Side-chain substitutions in a minibinder against a peroxiredoxin

The target was a thioredoxin-dependent peroxiredoxin from Alphaproteobacteria, and the starting design was a helical minibinder of 63 residues. All structures and binding changes described here are computational predictions, not experimental observations.

Target sequence: MALVDGSIAPDFTVSVGENSAFALKDHRGKKVILYFYPKDNTPGCTQEACDFKSSFRDLAQKNCVLIGISKDSLKSHANFSQKYRLPFPLGSDPKGEIAQTYGALTENNLYGRTYKGINRSTFLIDENGHIEKVWRSVKVNNHVQEILKCLIPKI

Starting design: NPYSAAEYYRLMKRAEDAGDYARAERYARELLRSIGSAERFIAYLVDNGWDEEDAEFLVKIIQ

Predicted complex (target, then binder):
């Protein structure tokens, strides 16, 4: 069923380098911002990654860890990350299995042809591993600012 | 005398609206040729309201 606010975030481990992985369960005690994006080095995905980079210190000060996931290879991620000096990991999900678990794989139709694409999506996962907020079909403009607004201080 | 990018885009959308997807793909190919690179073609479509995923897929099927 669809993941909504309050759902337990499905566990995963994703490769972020040749001998490096990101495991969701290792980040209890911190908020995790998990975002899915279609493809490295496209205009929207570059803007989104750079917007996260620009807010990275603010997010870290709010106890957030950041991970981006696409179907691209580790080599593509390394080139993308190096080109834009991204301060957060990029996970390689080439079969789209993690994206499918999060409902971020969609069937799209263009000119009568069906394809499965990554629907740009973001999950704010709380310190206990529960989804605090879901954004689906994300428009990149102002998206990171919307996330920052959701990081409401606790009393 | 080739059409401008805007004229190819208009013809592409007209064919699409008519359900003539083969013709829409042909005009999309001419638009891509006019723009000169897949990266700029995707940006052009996104600026005209396309989802980036659809624009990427269109490049894949017309190249």
């Amino acid at each position: 069923m669809a993941l909504v606010d309050g759902s337990i975030a499905p566990d995963f481990t994703v490769s972020v380098g040749e001998n490096s992985a990101f495991a969701l369960k290792d980040h209890r005690g911190k908020k995790v911002i998990l975002y899915f994006y279609p493809k490295d080095n496209t205009p929207g995905c570059t803007q989104e990654a750079c917007d996260f980079k620009s807010s990275f210190r603010d997010l870290a000060q709010k106890n957030c860890v950041l991970i981006g996931i696409s179907k691209d290879s580790l080599k593509s991620h390394a080139n993308f990350s190096q080109k834009y000096r991204l301060p957060f990991p990029l996970g390689s999900d080439p079969k789209g299995e993690i994206a499918q678990t999060y409902g971020a794989l969609t069937e799209n139709n263009l000119y009568g042809r069906t394809y499965k694409g990554i629907n740009r999506s973001t999950f704010l996962i709380d310190e206990n591993g529960h989804i605090e907020k879901v954004w689906r079909s994300v428009k990149v403009n102002n998206h990171v600012q919307e996330i920052l607004k959701c990081l409401i201080p606790k009393i | 005398n080739p059409y401008s990018a805007a004229e190819y885009y208009r013809l592409m959308k007209r064919a699409e609206d008519a359900g003539d997807y083969a013709r829409a793909e042909r005009y999309a190919r001419e638009l891509l040729r006019s723009i000169g690179s897949a990266e700029r073609f995707i940006a052009y479509l996104v600026d005209n309201g396309w989802d980036e995923e659809d624009a990427e897929f269109l490049v894949k099927i017309i190249q």

The binder's fourth helix lay across the target's loops and strands. At one end, binder Glu52 reached target Thr42, Gly44 and Arg120. Further along, binder Phe57, Leu58 and Ile61 met a patch formed by target Leu110, Tyr111, Arg113 and Tyr115, while the first two helices gathered around Tyr111. Each candidate below carried one binder substitution and was compared with the running best, initially the starting design.

1. Y21E replaced a tyrosine in the binder's second helix that packed against target Tyr111. The candidate was expected to be a weaker binder. It could not be placed on the target with confidence, so its contacts were unknown. A charged carboxylate was probably a poor substitute for a ring beside an aromatic neighbour.

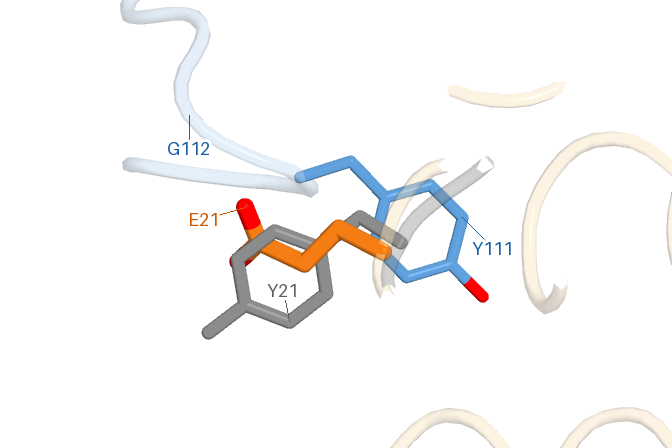
Y21E near target Tyr111 and Gly112, with the old side chain gray, the new one orange and target residues blue. Each close-up shows one of several predicted models, with close polar atoms joined by dashes; only those that persist from model to model count as bonds in the text.

2. E56I changed a fourth-helix glutamate that rested against target Lys39. The result was a large predicted gain, and this candidate became the running best. Isoleucine touched target Pro38 and Thr42 as well as Lys39, and binder Asp54 gained contact with target Leu110. Despite the lysine's charge, this spot seemed to favor nonpolar packing against the proline ring, the threonine methyl and the lysine's hydrocarbon stem.

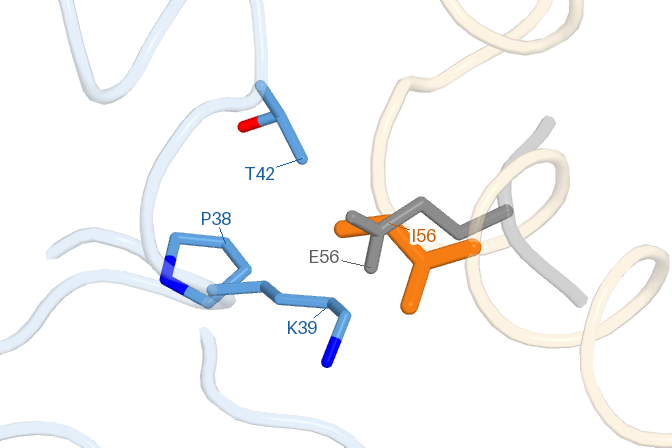
E56I beside target Pro38, Lys39 and Thr42.

3. E53M altered another fourth-helix glutamate, which touched target Pro38 and made a backbone hydrogen bond to target Tyr115. Predicted affinity was about the same, and the running best stood. Methionine kept both interactions and reached target Gly117, while binder Glu39 lost contact with target Asn41. The negative charge at position 53 appeared dispensable.

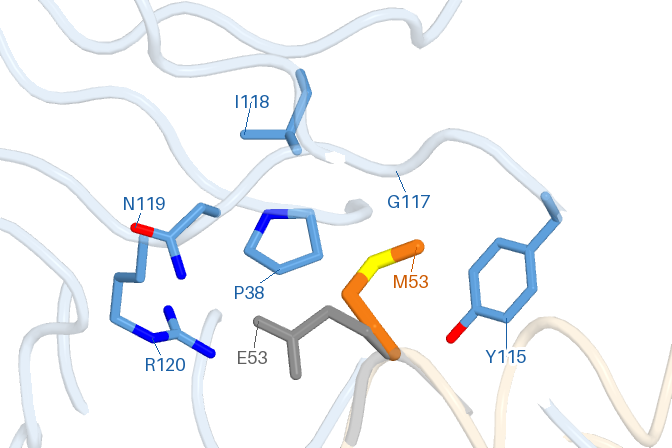
E53M among target Pro38, Tyr115, Gly117 and Ile118.

4. E52R reversed the charge of a fourth-helix residue that formed a salt bridge with target Arg120 and hydrogen bonds to target Thr42 and the Gly44 backbone. The predicted effect was strongly negative. Arginine merely rested on Thr42, and binder Ile42 and Ile56 both lost touch with that threonine. A cation probably could not serve in a site whose hydrogen-bond donors and positive charge suited an anion.

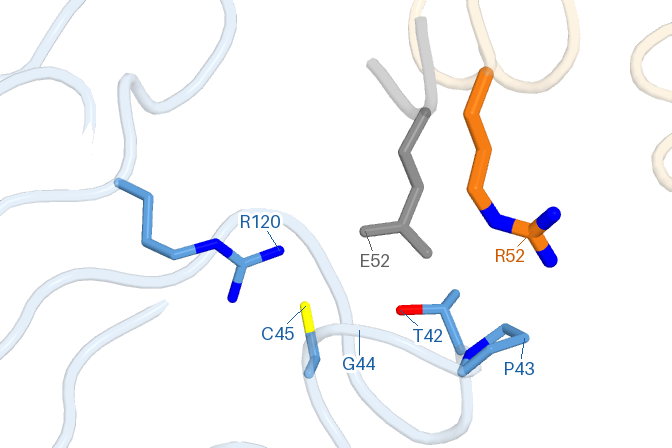
E52R with target Thr42, Gly44 and Arg120.

5. M12Q exchanged a first-helix methionine that only grazed target Tyr111. The predicted effect was neutral, and the substitution was not kept. Glutamine formed a hydrogen bond to Tyr111, although binder Glu39 lost contact with target Asn41. A bond at the edge of an interface often gains little, because it replaces similar bonds to water.

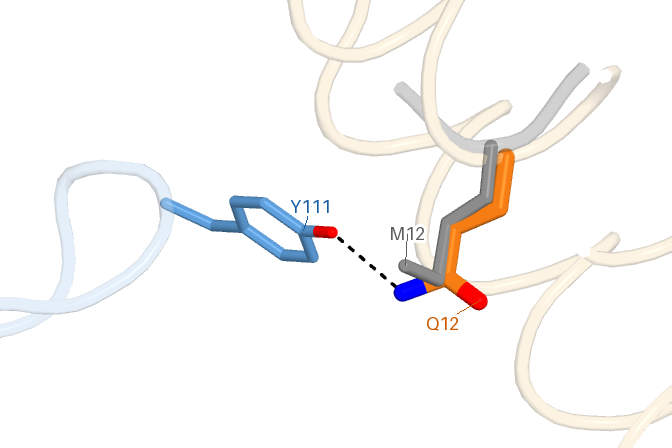
M12Q next to target Tyr111.

6. E53Q put an amide in place of the carboxylate on the residue touching target Pro38 and Tyr115. Predicted affinity was essentially unchanged, so the glutamate stayed. Glutamine retained those contacts, touched target Gly117 and hydrogen-bonded to the backbone of target Ile118. The new bond may only have repaid the cost of stripping water from the amide.

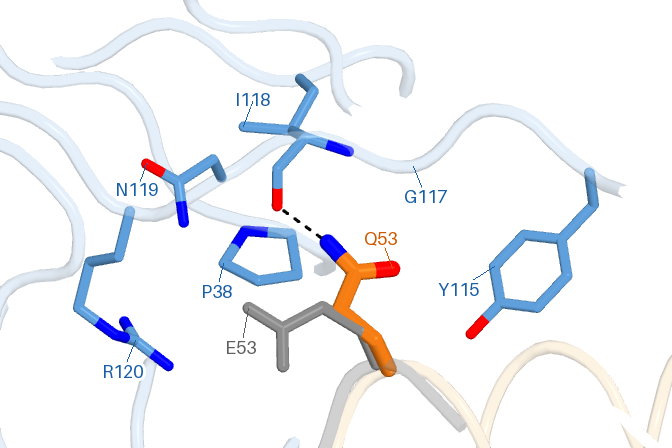
E53Q near target Pro38, Tyr115, Gly117 and Ile118.

7. L58Y enlarged a fourth-helix leucine that sat against target Leu110 and Tyr111. This candidate was expected to be a much weaker binder. No reliable bound arrangement emerged, leaving the cause uncertain. The longer, rigid, hydroxyl-tipped side chain may not have fitted the space that leucine filled.

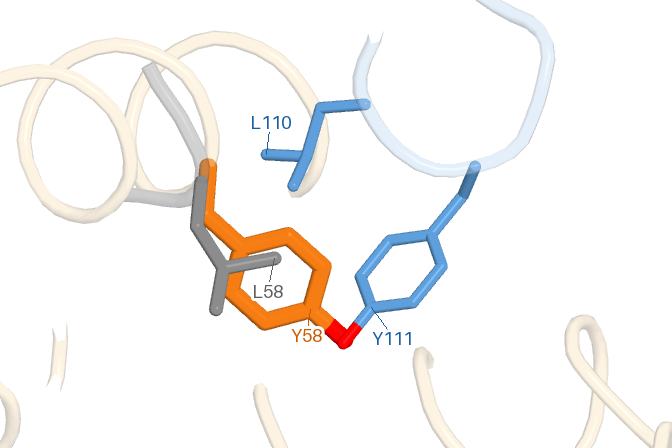
L58Y beside target Leu110 and Tyr111.

8. E53F introduced an aromatic ring where the glutamate met target Pro38 and Tyr115. The substitution was expected to hurt. Phenylalanine gave up both interactions and lay against target Asn108 and Ile118 instead, and neighbouring binder Asp54 lost its backbone hydrogen bond to Tyr115. The ring apparently found room only by disturbing this end of the helix.

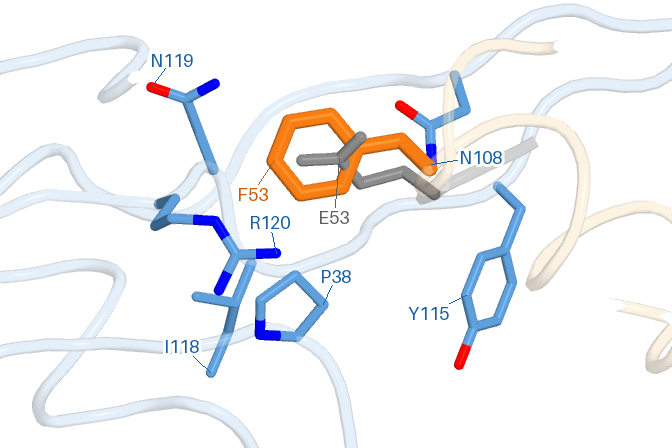
E53F with target Pro38, Asn108, Tyr115 and Ile118.

9. I56Q placed a polar side chain where isoleucine covered target Pro38, Lys39 and Thr42. A large predicted loss followed. Glutamine touched only Lys39, as the original glutamate had. Binder Glu39, Ile42 and Asp54 also lost their packing against target Asn41, Thr42 and Leu110, respectively. This suggested that isoleucine's advantage came from its nonpolar shape rather than from simply removing a charge.

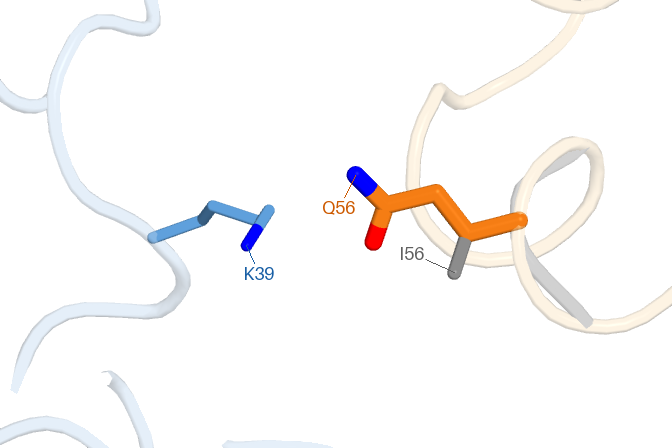
I56Q at target Lys39, with the old binder laid onto the new pose.

10. I56L swapped the same isoleucine, set against target Pro38, Lys39 and Thr42, for its isomer. Predicted affinity was lower. Leucine kept Lys39 and Thr42 but missed Pro38, and binder Glu39 and Ile42 lost their contacts with target Asn41 and Thr42. Isoleucine branches closer to the backbone, which probably matched this surface better.

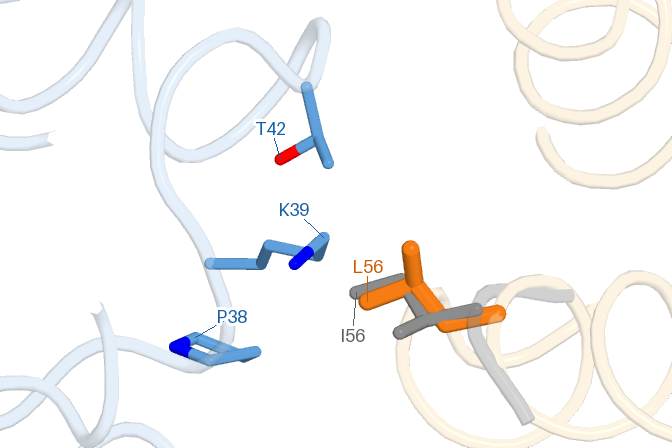
I56L beside target Pro38, Lys39 and Thr42.

11. F57W expanded the fourth-helix ring that lay on target Leu110, Arg113 and Tyr115. The substitution was expected to hurt considerably. Tryptophan kept Leu110 and Tyr115 but lost Arg113, and binder Asp54 parted from Leu110. The double ring was probably too bulky to settle against all three residues.

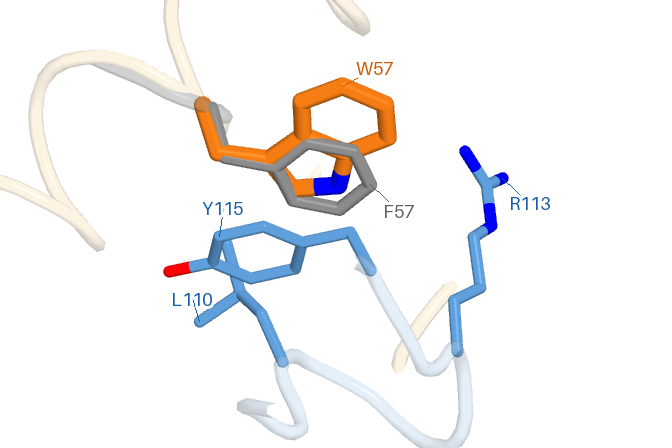
F57W among target Leu110, Arg113 and Tyr115.

12. E53W installed the largest side chain in place of the glutamate contacting target Pro38 and Tyr115. Predicted affinity was far lower. Tryptophan left those partners for target Thr106, Asn108, Gly117, Ile118 and Asn119, while binder Asp54 lost its Leu110 contact and its backbone hydrogen bond to Tyr115. As with phenylalanine, the new packing apparently failed to make up for the interactions it displaced.

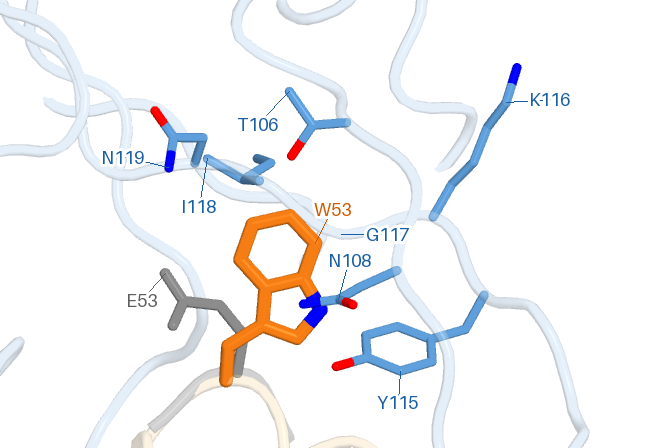
E53W near target Thr106, Asn108, Gly117, Ile118 and Asn119.

13. I56M set an unbranched nonpolar chain at the position facing target Pro38, Lys39 and Thr42. The predicted effect was negative. Methionine reached all three residues, so its own contacts did not explain the decline. Elsewhere, binder Glu53 gained a hydrogen bond to the target Ile118 backbone, but binder Glu39 and Ile42 lost the same contacts as with leucine. The stiffer isoleucine may have seated the binder better.

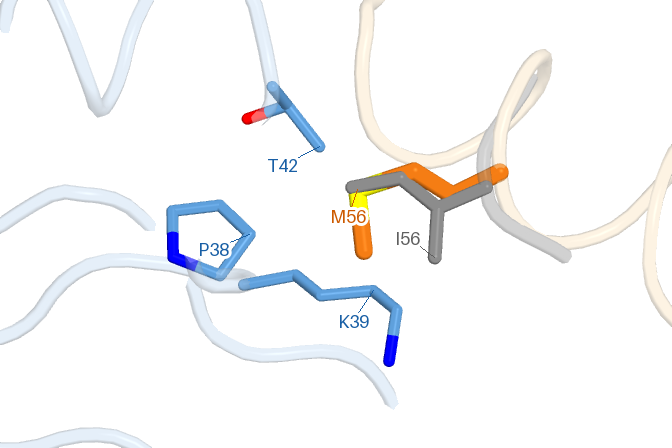
I56M against target Pro38, Lys39 and Thr42.

14. E52Q neutralized the glutamate that engaged target Thr42, Gly44 and Arg120, while preserving its length. The outcome was a large predicted loss. Glutamine kept the hydrogen bonds to Thr42 and the Gly44 backbone, but the salt bridge with Arg120 and the packing on Thr42 disappeared. Together with E52R, this implied that the negative charge itself mattered.

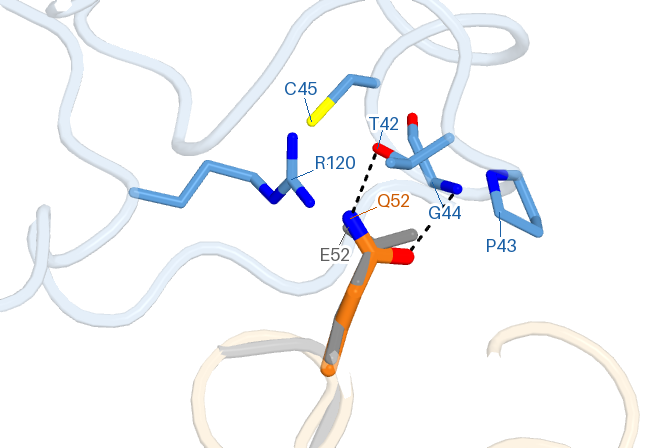
E52Q with target Thr42, Gly44 and Arg120.

15. E53L gave the position beside target Pro38 and Tyr115 a branched aliphatic side chain. The candidate was expected to be a stronger binder and became the running best, with Ile56 retained. Leucine packed against target Pro38, Tyr115, Gly117 and Ile118 while preserving the backbone hydrogen bond to Tyr115. It probably filled this hollow more snugly than the flexible methionine or glutamine, without the disruption caused by the rings.

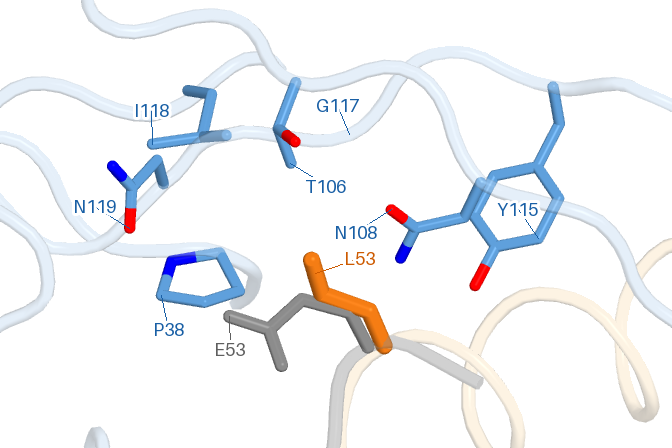
E53L among target Pro38, Tyr115, Gly117 and Ile118.

16. I61L moved the branch point of a residue late in the fourth helix that rested on target Arg113. The candidate was expected to be a weaker binder. Leucine still touched Arg113, and the only contact lost was a distant one, between binder Ile42 and target Thr42. The contacts offered no clear explanation.

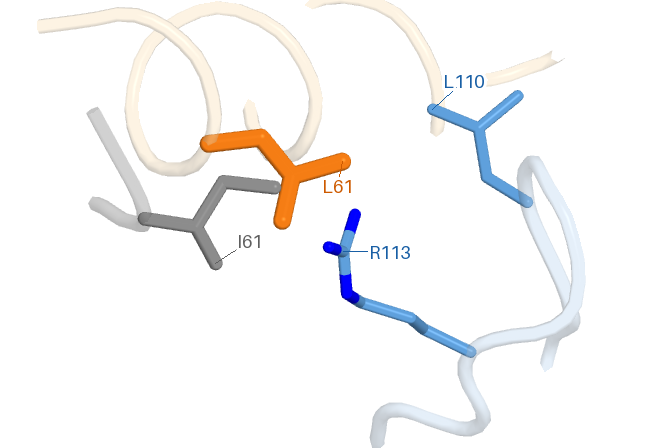
I61L near target Leu110 and Arg113.

17. F57M removed the aromatic ring lying on target Leu110, Arg113 and Tyr115. The predicted effect was strongly negative. Methionine touched the same three residues, and binder Ile61 gained a contact with Leu110 as binder Asp54 lost one. Since tryptophan had also fared poorly, the patch probably favored a flat ring of phenylalanine's size.

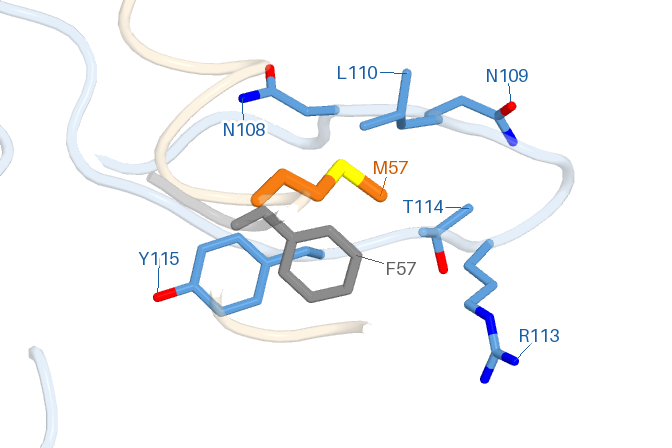
F57M with target Leu110, Arg113 and Tyr115.

18. A43I enlarged a third-helix alanine that lay just within reach of target Pro43. Predicted affinity was lower. The new isoleucine and binder Ile42 both packed against Pro43, but Ile42 left target Thr42, and binder Glu39 lost its Asn41 contact and its salt bridge with target Lys83. The added bulk probably nudged the third helix away from those partners.

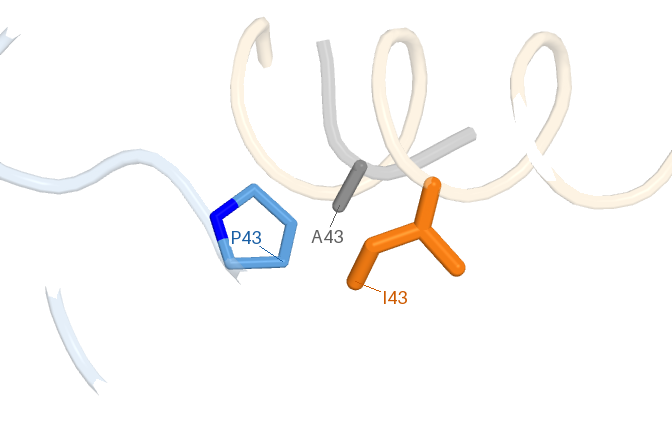
A43I beside target Pro43.

The best design overall was candidate 15, which combined E56I and E53L. Its predicted affinity was far higher than that of the starting design, and its interface was modelled with confidence. In that model, binder Leu53 covered target Pro38, while Ile56 lay against target Lys39 and Thr42.

Final design: NPYSAAEYYRLMKRAEDAGDYARAERYARELLRSIGSAERFIAYLVDNGWDELDAIFLVKIIQ

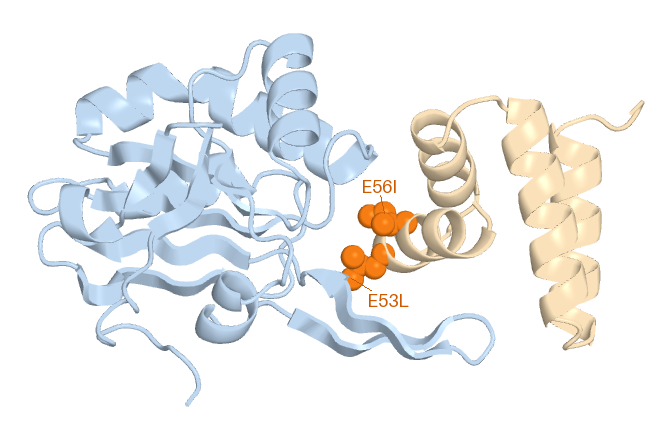
The final complex, with the target pale blue, the binder pale orange and the side chains that differ from the start shown as orange spheres.

Against this target, the predictions favored a fourth helix with one charged anchor and a series of closely fitted nonpolar side chains. The anchor was glutamate at binder position 52, paired with target Arg120 and hydrogen-bonded to Thr42 and Gly44. Leucine suited position 53, between target Pro38 and Ile118, and isoleucine suited position 56, against target Lys39 and Thr42. The target patch from Leu110 to Tyr115 was best served by binder Phe57, Leu58 and Ile61, with binder Tyr21 against Tyr111, although each was compared with only one or two alternatives.

The predictions disfavored neutralizing or reversing the charge at binder position 52, placing aromatic rings at 53, using polar or differently shaped side chains at 56, and adding bulk at 43, 57 or 58. Extra hydrogen bonds from positions 12 and 53 brought no predicted gain. New packing was expected to help where it left the surrounding interactions in place.